Client: The target is a Brix domain-containing protein from Candidatus Marsarchaeota group 2: MVCLNPPAVYITTSRSPSPRSRTLVNALALITPARKIIRGKKSLQVLLNECGVDSTIAVVFERFGNPAGLTLYIRGQPTQTLTFSGFRVSRGLKQLVDKVGVARVVGSPKTPRSEMALRLKEFLTSLPPAQGKLMTNIDVFEKDGREVVTLTLRGVQCVNFYFRVN

My starting minibinder is: MYGKKEYEEAVKKLRRLYDAGDEKALDEVLNESIKQFNKVTIGRERTPDEEEFQRVLLAFAAS

Here is the predicted structure of the unmutated complex.
């Protein structure tokens, strides 16, 4: 699918991604309004031409072969990086959610303590809305010296991100 | 609180409410089940039985 107007937010992998990076991108595209784009061997500039030069592209980057964060490119410029210490994707999301669609991400009022968790929450809740019947909620928990930012559908955990607190 | 037997009983209750068309009761039981399940599972890896129950909860929540 060729990406056309309007400015939207796309999510993709690095070149030559690990399977876990593909899993994360697929899950976020299912449960948020972010649109998946296949990276392949394309440069960022090629992606921008396909998506529209005013687009935001979130790129999952890796450390030591594992997804470690997102870099946000706004009009081709790397403007923000956020890192997480880990993530988990619930099984079966694709088969259960794909046909219904998610309109937007809604944040709980709780403010994350860690800067990286706050950046993730702000990124996800600022996504332009899409067509869909569902809303994905962000809840924030703290357990055992870590913050957990969880994306839920009606409270059911779909994608969890873990962050160290200090 | 959640072993395989308890998950099967919870699924049966949700299905009975769904089949009866009792949407208010279904939502109430579903929301409470999700809340209790999250208390047990948040922040750790889920067991295979927990993963299966998670899939069932998601199916009801997305319907």
């Amino acid at each position: 699918m060729v990406c056309l107007n309007p400015p939207a937010v796309y999510i993709t992998t690095s070149r030559s991604p690990s399977p876990r990076s593909r899993t994360l991108v697929n899950a976020l595209a299912l449960i948020t309004p972010a649109r998946k784009i296949i990276r392949g061997k394309k440069s960022l500039q090629v992606l921008l031409n396909e998506c529209g030069v005013d687009s935001t592209i979130a790129v999952v980057f890796e450390r030591f072969g594992n997804p470690a964060g997102l870099t946000l490119y706004i009009r081709g410029q790397p403007t923000q990086t956020l890192t997480f210490s880990g993530f988990r994707v619930s099984r079966g999301l694709k088969q259960l959610v794909d046909k219904v669609g998610v309109a937007r991400v809604v944040g709980s009022p709780k403010t994350p303590r860690s800067e990286m968790a706050l950046r993730l929450k702000e990124f996800l809740t600022s996504l332009p809305p899409a067509q869909g019947k569902l809303m994905t909620n962000i809840d924030v928990f703290e357990k055992d010296g870590r913050e957990v930012v969880t994306l839920t559908l009606r409270g059911v955990q779909c994608v969890n991100f873990y962050f160290r607190v200090n | 609180m959640y072993g395989k037997k308890e998950y099967e009983e919870a699924v049966k209750k949700l299905r009975r409410l769904y089949d009866a068309g009792d949407e208010k009761a279904l939502d109430e039981v579903l929301n409470e089940s999700i809340k209790q399940f999250n208390k047990v599972t948040i922040g750790r890896e889920r067991t295979p039985d927990e993963e299966e129950f998670q899939r069932v909860l998601l199916a009801f929540a997305a319907s």

Where do they meet?

Consultant: Binder helices 2 and 3 and their connecting loop lie against target Arg154 to Gln157, reaching target Arg88, Ser90, Arg91, Leu96, Phe141 and Thr150. All structures and binding outcomes here are computed predictions, not measurements.

Client: Is predicted binding better with alanine in place of binder Asn38 and phenylalanine in place of both Arg46 and Gln54?

Consultant: No, worse, with no reliable placement. All three original side chains hydrogen-bond to target Gln157, which their replacements cannot do.

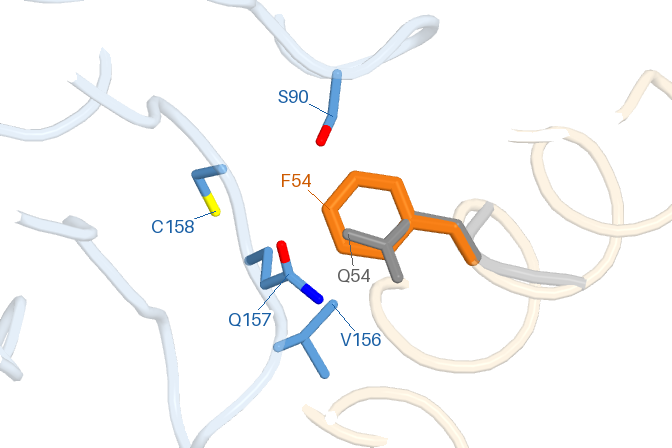
Phenylalanine (orange) in place of Gln54 (gray), overlaid on the earlier pose by target Ser90 and Gln157 (blue). Throughout, dashed lines are the polar contacts of just the one model drawn; the text counts only contacts that most of the models share.

Client: Does tyrosine in place of Gln54, with aspartate in place of Ala61, weaken or strengthen the modelled grip?

Consultant: Neither, it is about the same, but the binder sits differently. Tyr54 and Asp61 both engage target Lys36, so this says little about their fit at the original site. The start remains the current lead.

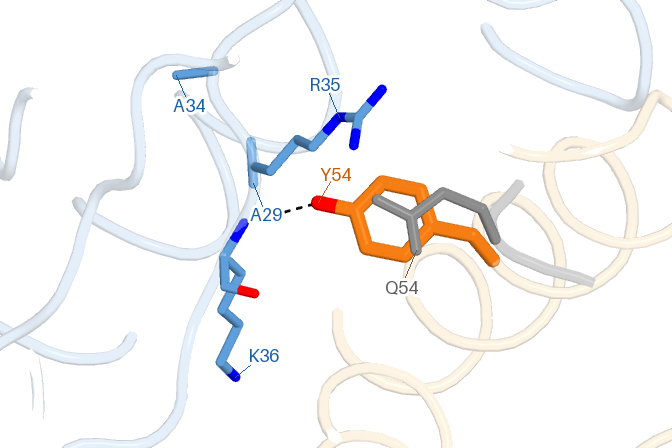
Tyrosine in place of Gln54 near target Lys36, with the old binder overlaid on the new pose.

Client: Classify the predicted effect on affinity of lysine in place of both Leu30 and Arg55.

Consultant: Strongly detrimental, with no dependable pose. Leu30 grazes target Arg154, so a positive charge there may be repelled, though neither change is tested alone.

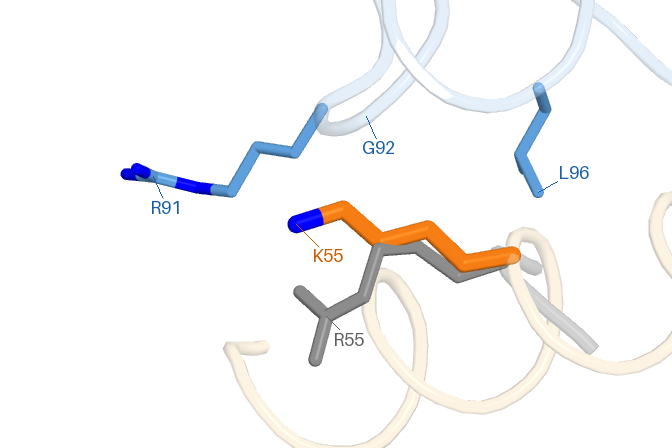
Lysine in place of Arg55, overlaid on the earlier pose by target Arg91 and Leu96.

Client: Is binding expected to improve with aspartate in place of Pro48 and glutamine in place of Arg55?

Consultant: Yes, and this mutant becomes the current lead. In helix 3, Asp48 forms a salt bridge with target Arg91, where proline has no lasting contact. Gln55 still rests against that arginine and adds target Leu96. Both changes plausibly suit a positively charged patch.

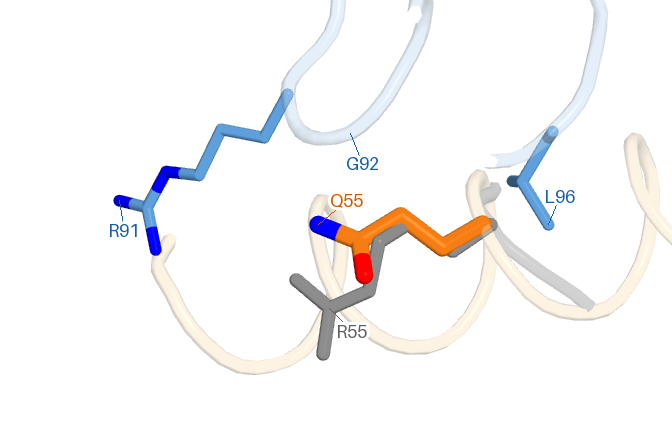
Glutamine in place of Arg55, beside target Arg91 and Leu96.

Client: Do valine in place of Ile34, lysine in place of Arg44 and methionine in place of Arg46 loosen or tighten the predicted grip?

Consultant: They tighten it, and all carry forward. Val34 keeps isoleucine's contacts with target Gly155 and Val156, while Lys44 only brushes target Tyr162. Met46 trades hydrogen bonds for packing against target Arg88, which gains a salt bridge from binder Glu51. No single change can take the credit.

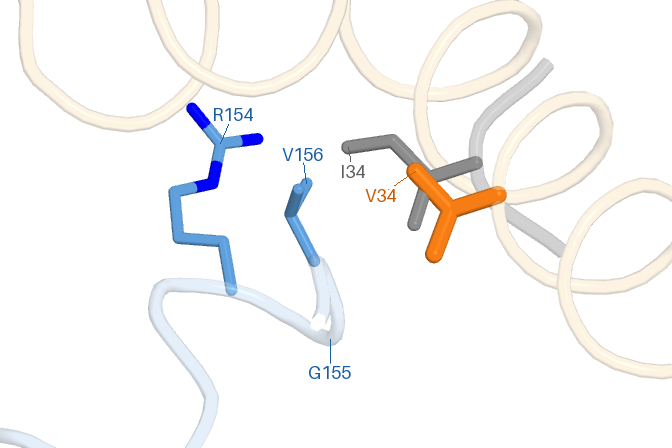
Valine in place of Ile34, beside target Gly155 and Val156.

Client: How do you class tryptophan in place of Asp27, valine in place of Gly43 and leucine in place of Ala62?

Consultant: Very detrimental to predicted affinity, leaving the pose uncertain. Tryptophan cannot keep Asp27's salt bridge to target Arg154, and valine may strain the loop where Gly43's backbone bonds to target Arg146.

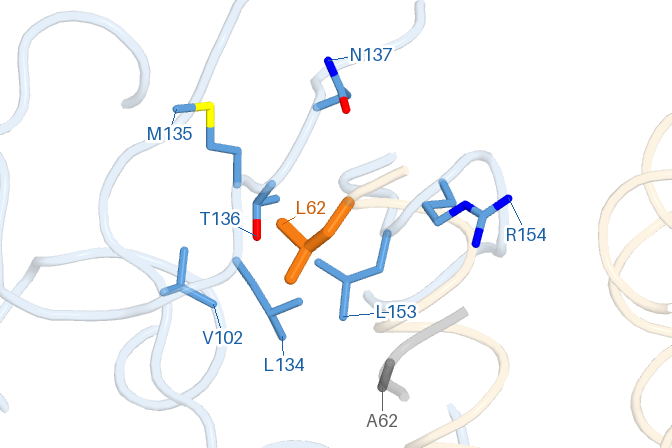
Leucine in place of Ala62, overlaid on the earlier pose by target Leu134 and Leu153.

Client: Is modelled binding better with isoleucine in place of Val34 and arginine in place of Met46?

Consultant: No, worse. Arg46 regains hydrogen bonds to target Ser90 and Gln157, and target Arg88 switches its salt bridge from binder Glu51 to Glu45. Ile34 touches the same residues as valine, so the contacts don't readily explain the decline.

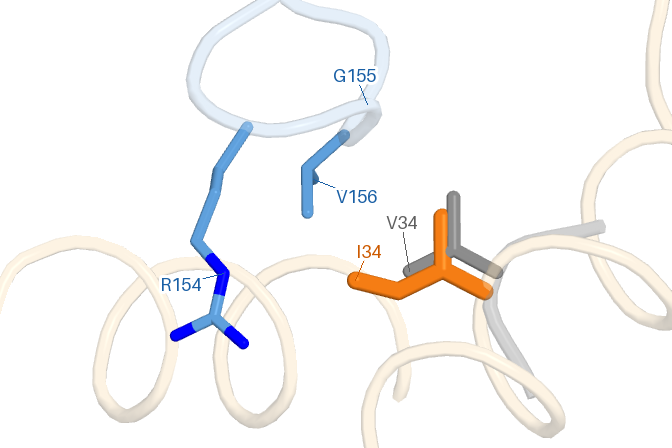
Isoleucine in place of Val34, beside target Gly155 and Val156.

Client: Do serine in place of Glu51, valine in place of Leu58 and leucine in place of Ala62 weaken or strengthen the expected hold?

Consultant: They weaken it greatly, and no convincing pose emerges. Serine gives up the charge that pairs with target Arg88. Valine may be too short to replace Leu58 among target Leu93, Leu96, Leu153 and Val156.

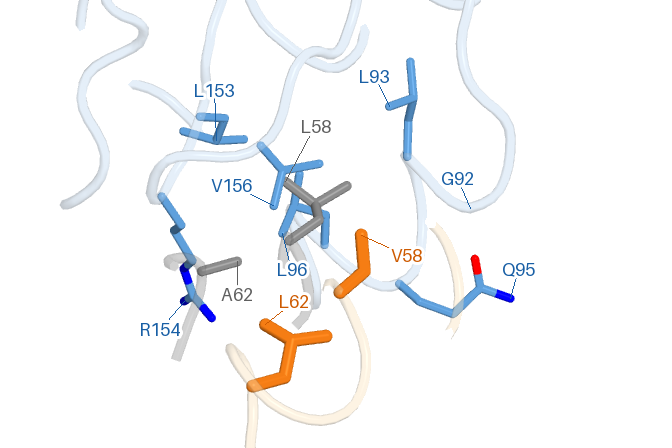
Valine in place of Leu58 and leucine in place of Ala62, with target Leu96 and Leu153.

Client: Classify arginine in place of both Lys44 and Met46, with leucine in place of Ala62.

Consultant: Enhancing for predicted affinity, making this the current lead. Leu62 nestles against target Leu96, Val97 and Leu134, a hydrophobic patch alanine hardly reaches. Arg46 bonds to target Ser90 and Gln157, while Arg44 has no stable partner. Filling the patch probably helps, though that change isn't isolated.

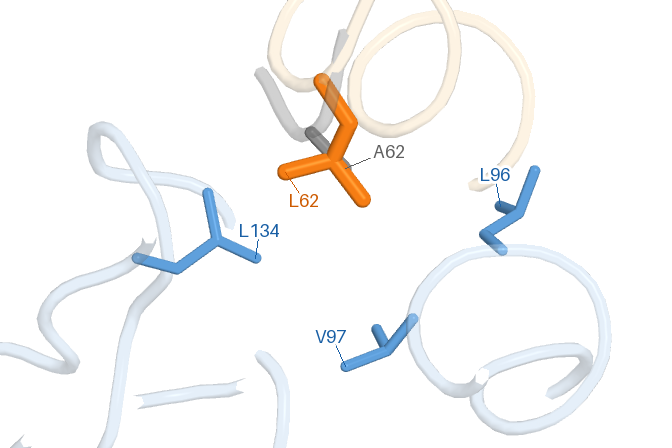
Leucine in place of Ala62, beside target Leu96, Val97 and Leu134.

Client: Is computed binding better with serine in place of Ile42 and tyrosine in place of Ala61?

Consultant: No, far worse, with no trustworthy placement. Small, polar serine probably cannot cover target Phe141 and Thr150 as Ile42 does, and tyrosine may crowd target Arg154, where alanine fits.

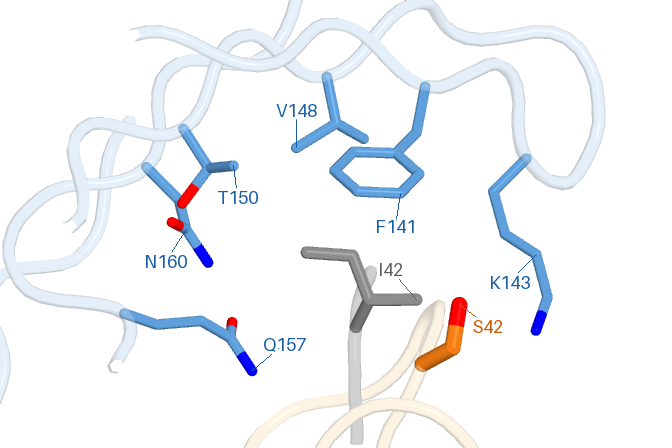
Serine in place of Ile42, overlaid on the earlier pose by target Phe141 and Thr150.

Client: What happens to the predicted grip with histidine in place of Ile42, valine in place of Gly43 and tryptophan in place of Leu62?

Consultant: It weakens sharply, and the pose is unresolved. Histidine may match target Phe141 less well than isoleucine, valine may distort the loop, and tryptophan may overfill leucine's patch.

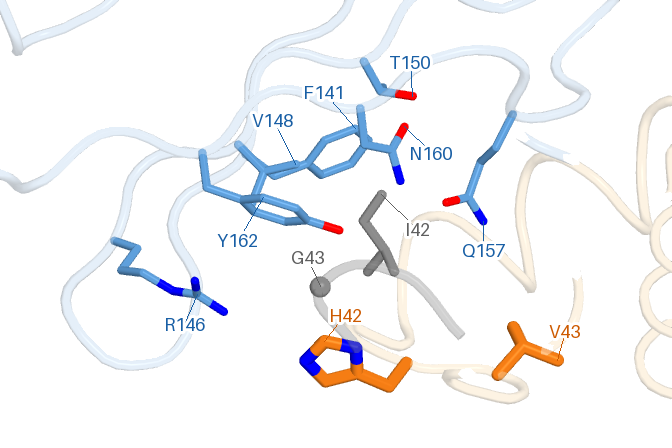
Histidine in place of Ile42 and valine in place of Gly43, overlaid on the earlier pose by target Phe141 and Arg146.

Client: Classify alanine in place of Asn38, glutamate in place of Asp48 and glutamine in place of Leu58.

Consultant: Highly detrimental to modelled affinity, with no settled pose. Alanine cannot make Asn38's hydrogen bonds to target Gly155 and Gln157, and glutamine brings polarity to Leu58's hydrophobic seat. Glu48 keeps its charge, so it seems the mildest change.

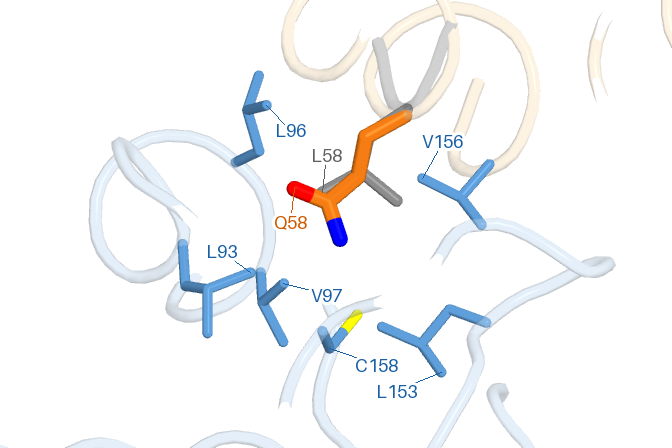
Glutamine in place of Leu58, overlaid on the earlier pose by target Leu96, Leu153 and Val156.

Client: Is predicted binding better with glutamine in place of Val34, asparagine in place of Gln54 and tyrosine in place of Gln55?

Consultant: No, essentially unchanged, so the current lead stays. Asn54 preserves the hydrogen bonds to target Ser90 and Gln157. Gln34 exchanges contact with target Val156 for a bond to target Arg154's backbone, and Tyr55 lies against target Gly92 and Leu96 instead of Arg91. These trades appear to balance.

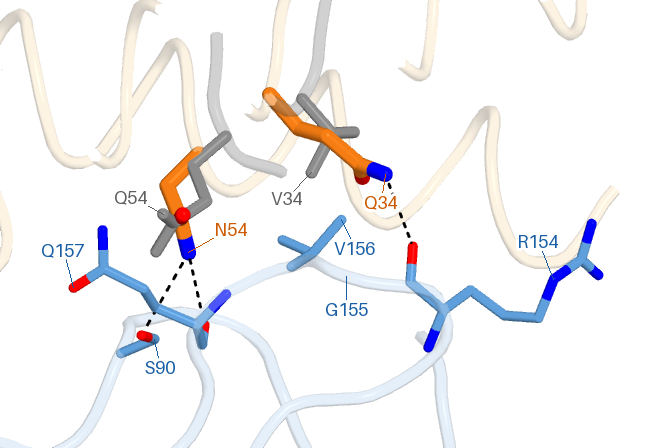
Asparagine in place of Gln54 and glutamine in place of Val34, with target Ser90, Arg154 and Gln157.

Client: Do tyrosine in place of Glu51, methionine in place of Gln54 and proline in place of Leu57 strengthen or weaken the computed hold?

Consultant: They weaken it severely, leaving no credible pose. Tyrosine removes a negative charge beside target Arg91, and methionine lacks Gln54's hydrogen-bonding amide. Leu57 only skims target Val156, but proline there may break helix 3.

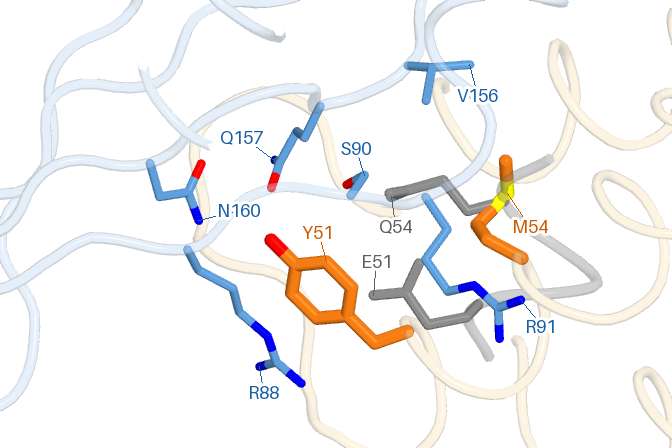
Tyrosine in place of Glu51 and methionine in place of Gln54, with target Ser90, Arg91 and Gln157.

Client: How do you class leucine in place of Glu45, lysine in place of Glu51 and tyrosine in place of Leu58?

Consultant: Strongly detrimental to expected affinity, with the placement in doubt. Leucine forfeits the salt bridge to target Arg88, lysine may repel target Arg91, and tyrosine may be too bulky for Leu58's seat.

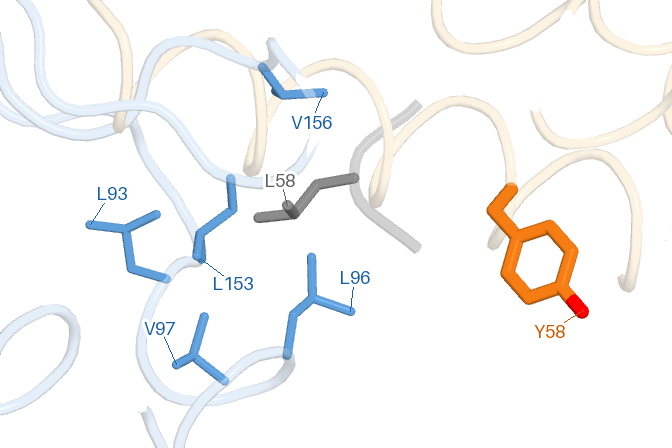
Tyrosine in place of Leu58, overlaid on the earlier pose by target Leu96, Leu153 and Val156.

Client: Does modelled binding improve with isoleucine in place of Val11, glycine in place of Ala20 and lysine in place of Ile42?

Consultant: No, it is far worse, without a reliable pose. Val11 and Ala20 make no persistent target contact, so I suspect the charge replacing Ile42 against target Phe141. Glycine could also destabilize helix 1.

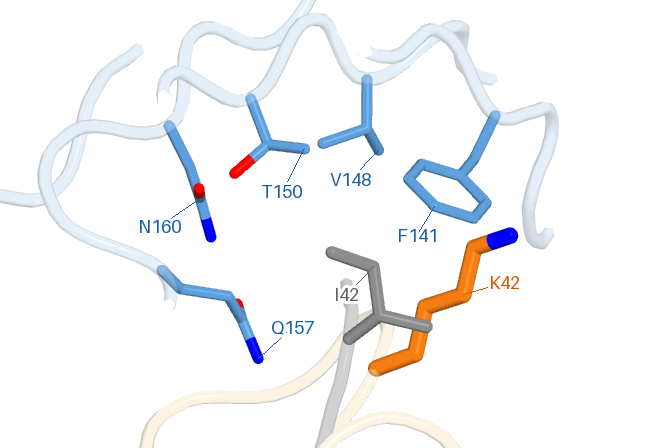
Lysine in place of Ile42, overlaid on the earlier pose by target Phe141 and Thr150.

Client: Do methionine in place of Gln54 and glutamate in place of Leu58 tighten or loosen the predicted grip?

Consultant: They loosen it greatly, and no clear pose remains. Methionine cannot reproduce the bonds to target Ser90 and Gln157, and burying glutamate among target Leu96, Leu153 and Val156 is probably costly.

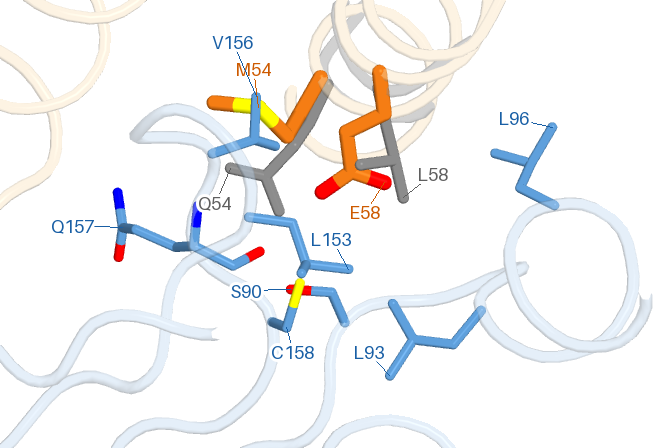
Glutamate in place of Leu58 and methionine in place of Gln54, overlaid on the earlier pose by target Ser90, Leu96 and Val156.

Client: Which design ranks highest?

Consultant: The mutant carrying Val34, Asp48, Gln55 and Leu62, predicted to bind far better than the start, with a confidently modelled interface: MYGKKEYEEAVKKLRRLYDAGDEKALDEVLNESVKQFNKVTIGRERTDDEEEFQQVLLAFALS

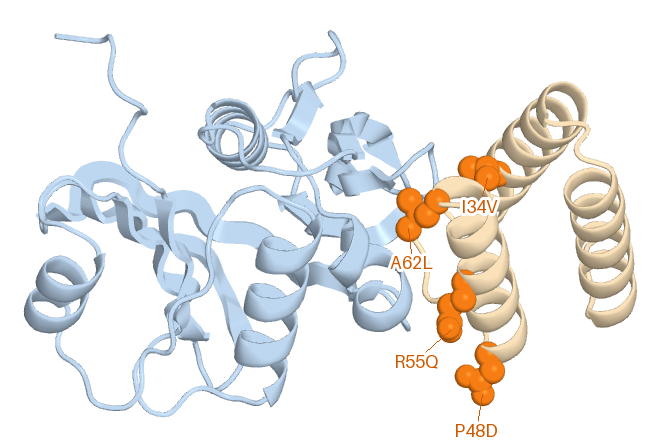
The final complex, with the target pale blue, the binder pale orange and side chains that differ from the start as orange spheres.

Client: What does this target want from a binder?

Consultant: The predictions favor aliphatic side chains at binder positions 42, 58 and 62: isoleucine against target Phe141, and leucines around target Leu96. They favor hydrogen bonding to target Gln157 and its surroundings from binder Asn38, Thr41, Arg46 and an amide at 54. Acidic binder residues at 27, 45, 48 and 51 complement the target's arginines, while binder positions 34, 46 and 55 allow some variety.

Most evidence comes from combined changes, but it argues against polar or charged residues at binder 42 and 58, resizing Leu58, removing the central hydrogen bonds, adding lysine near the target's arginines, valine at 43, and proline within helix 3.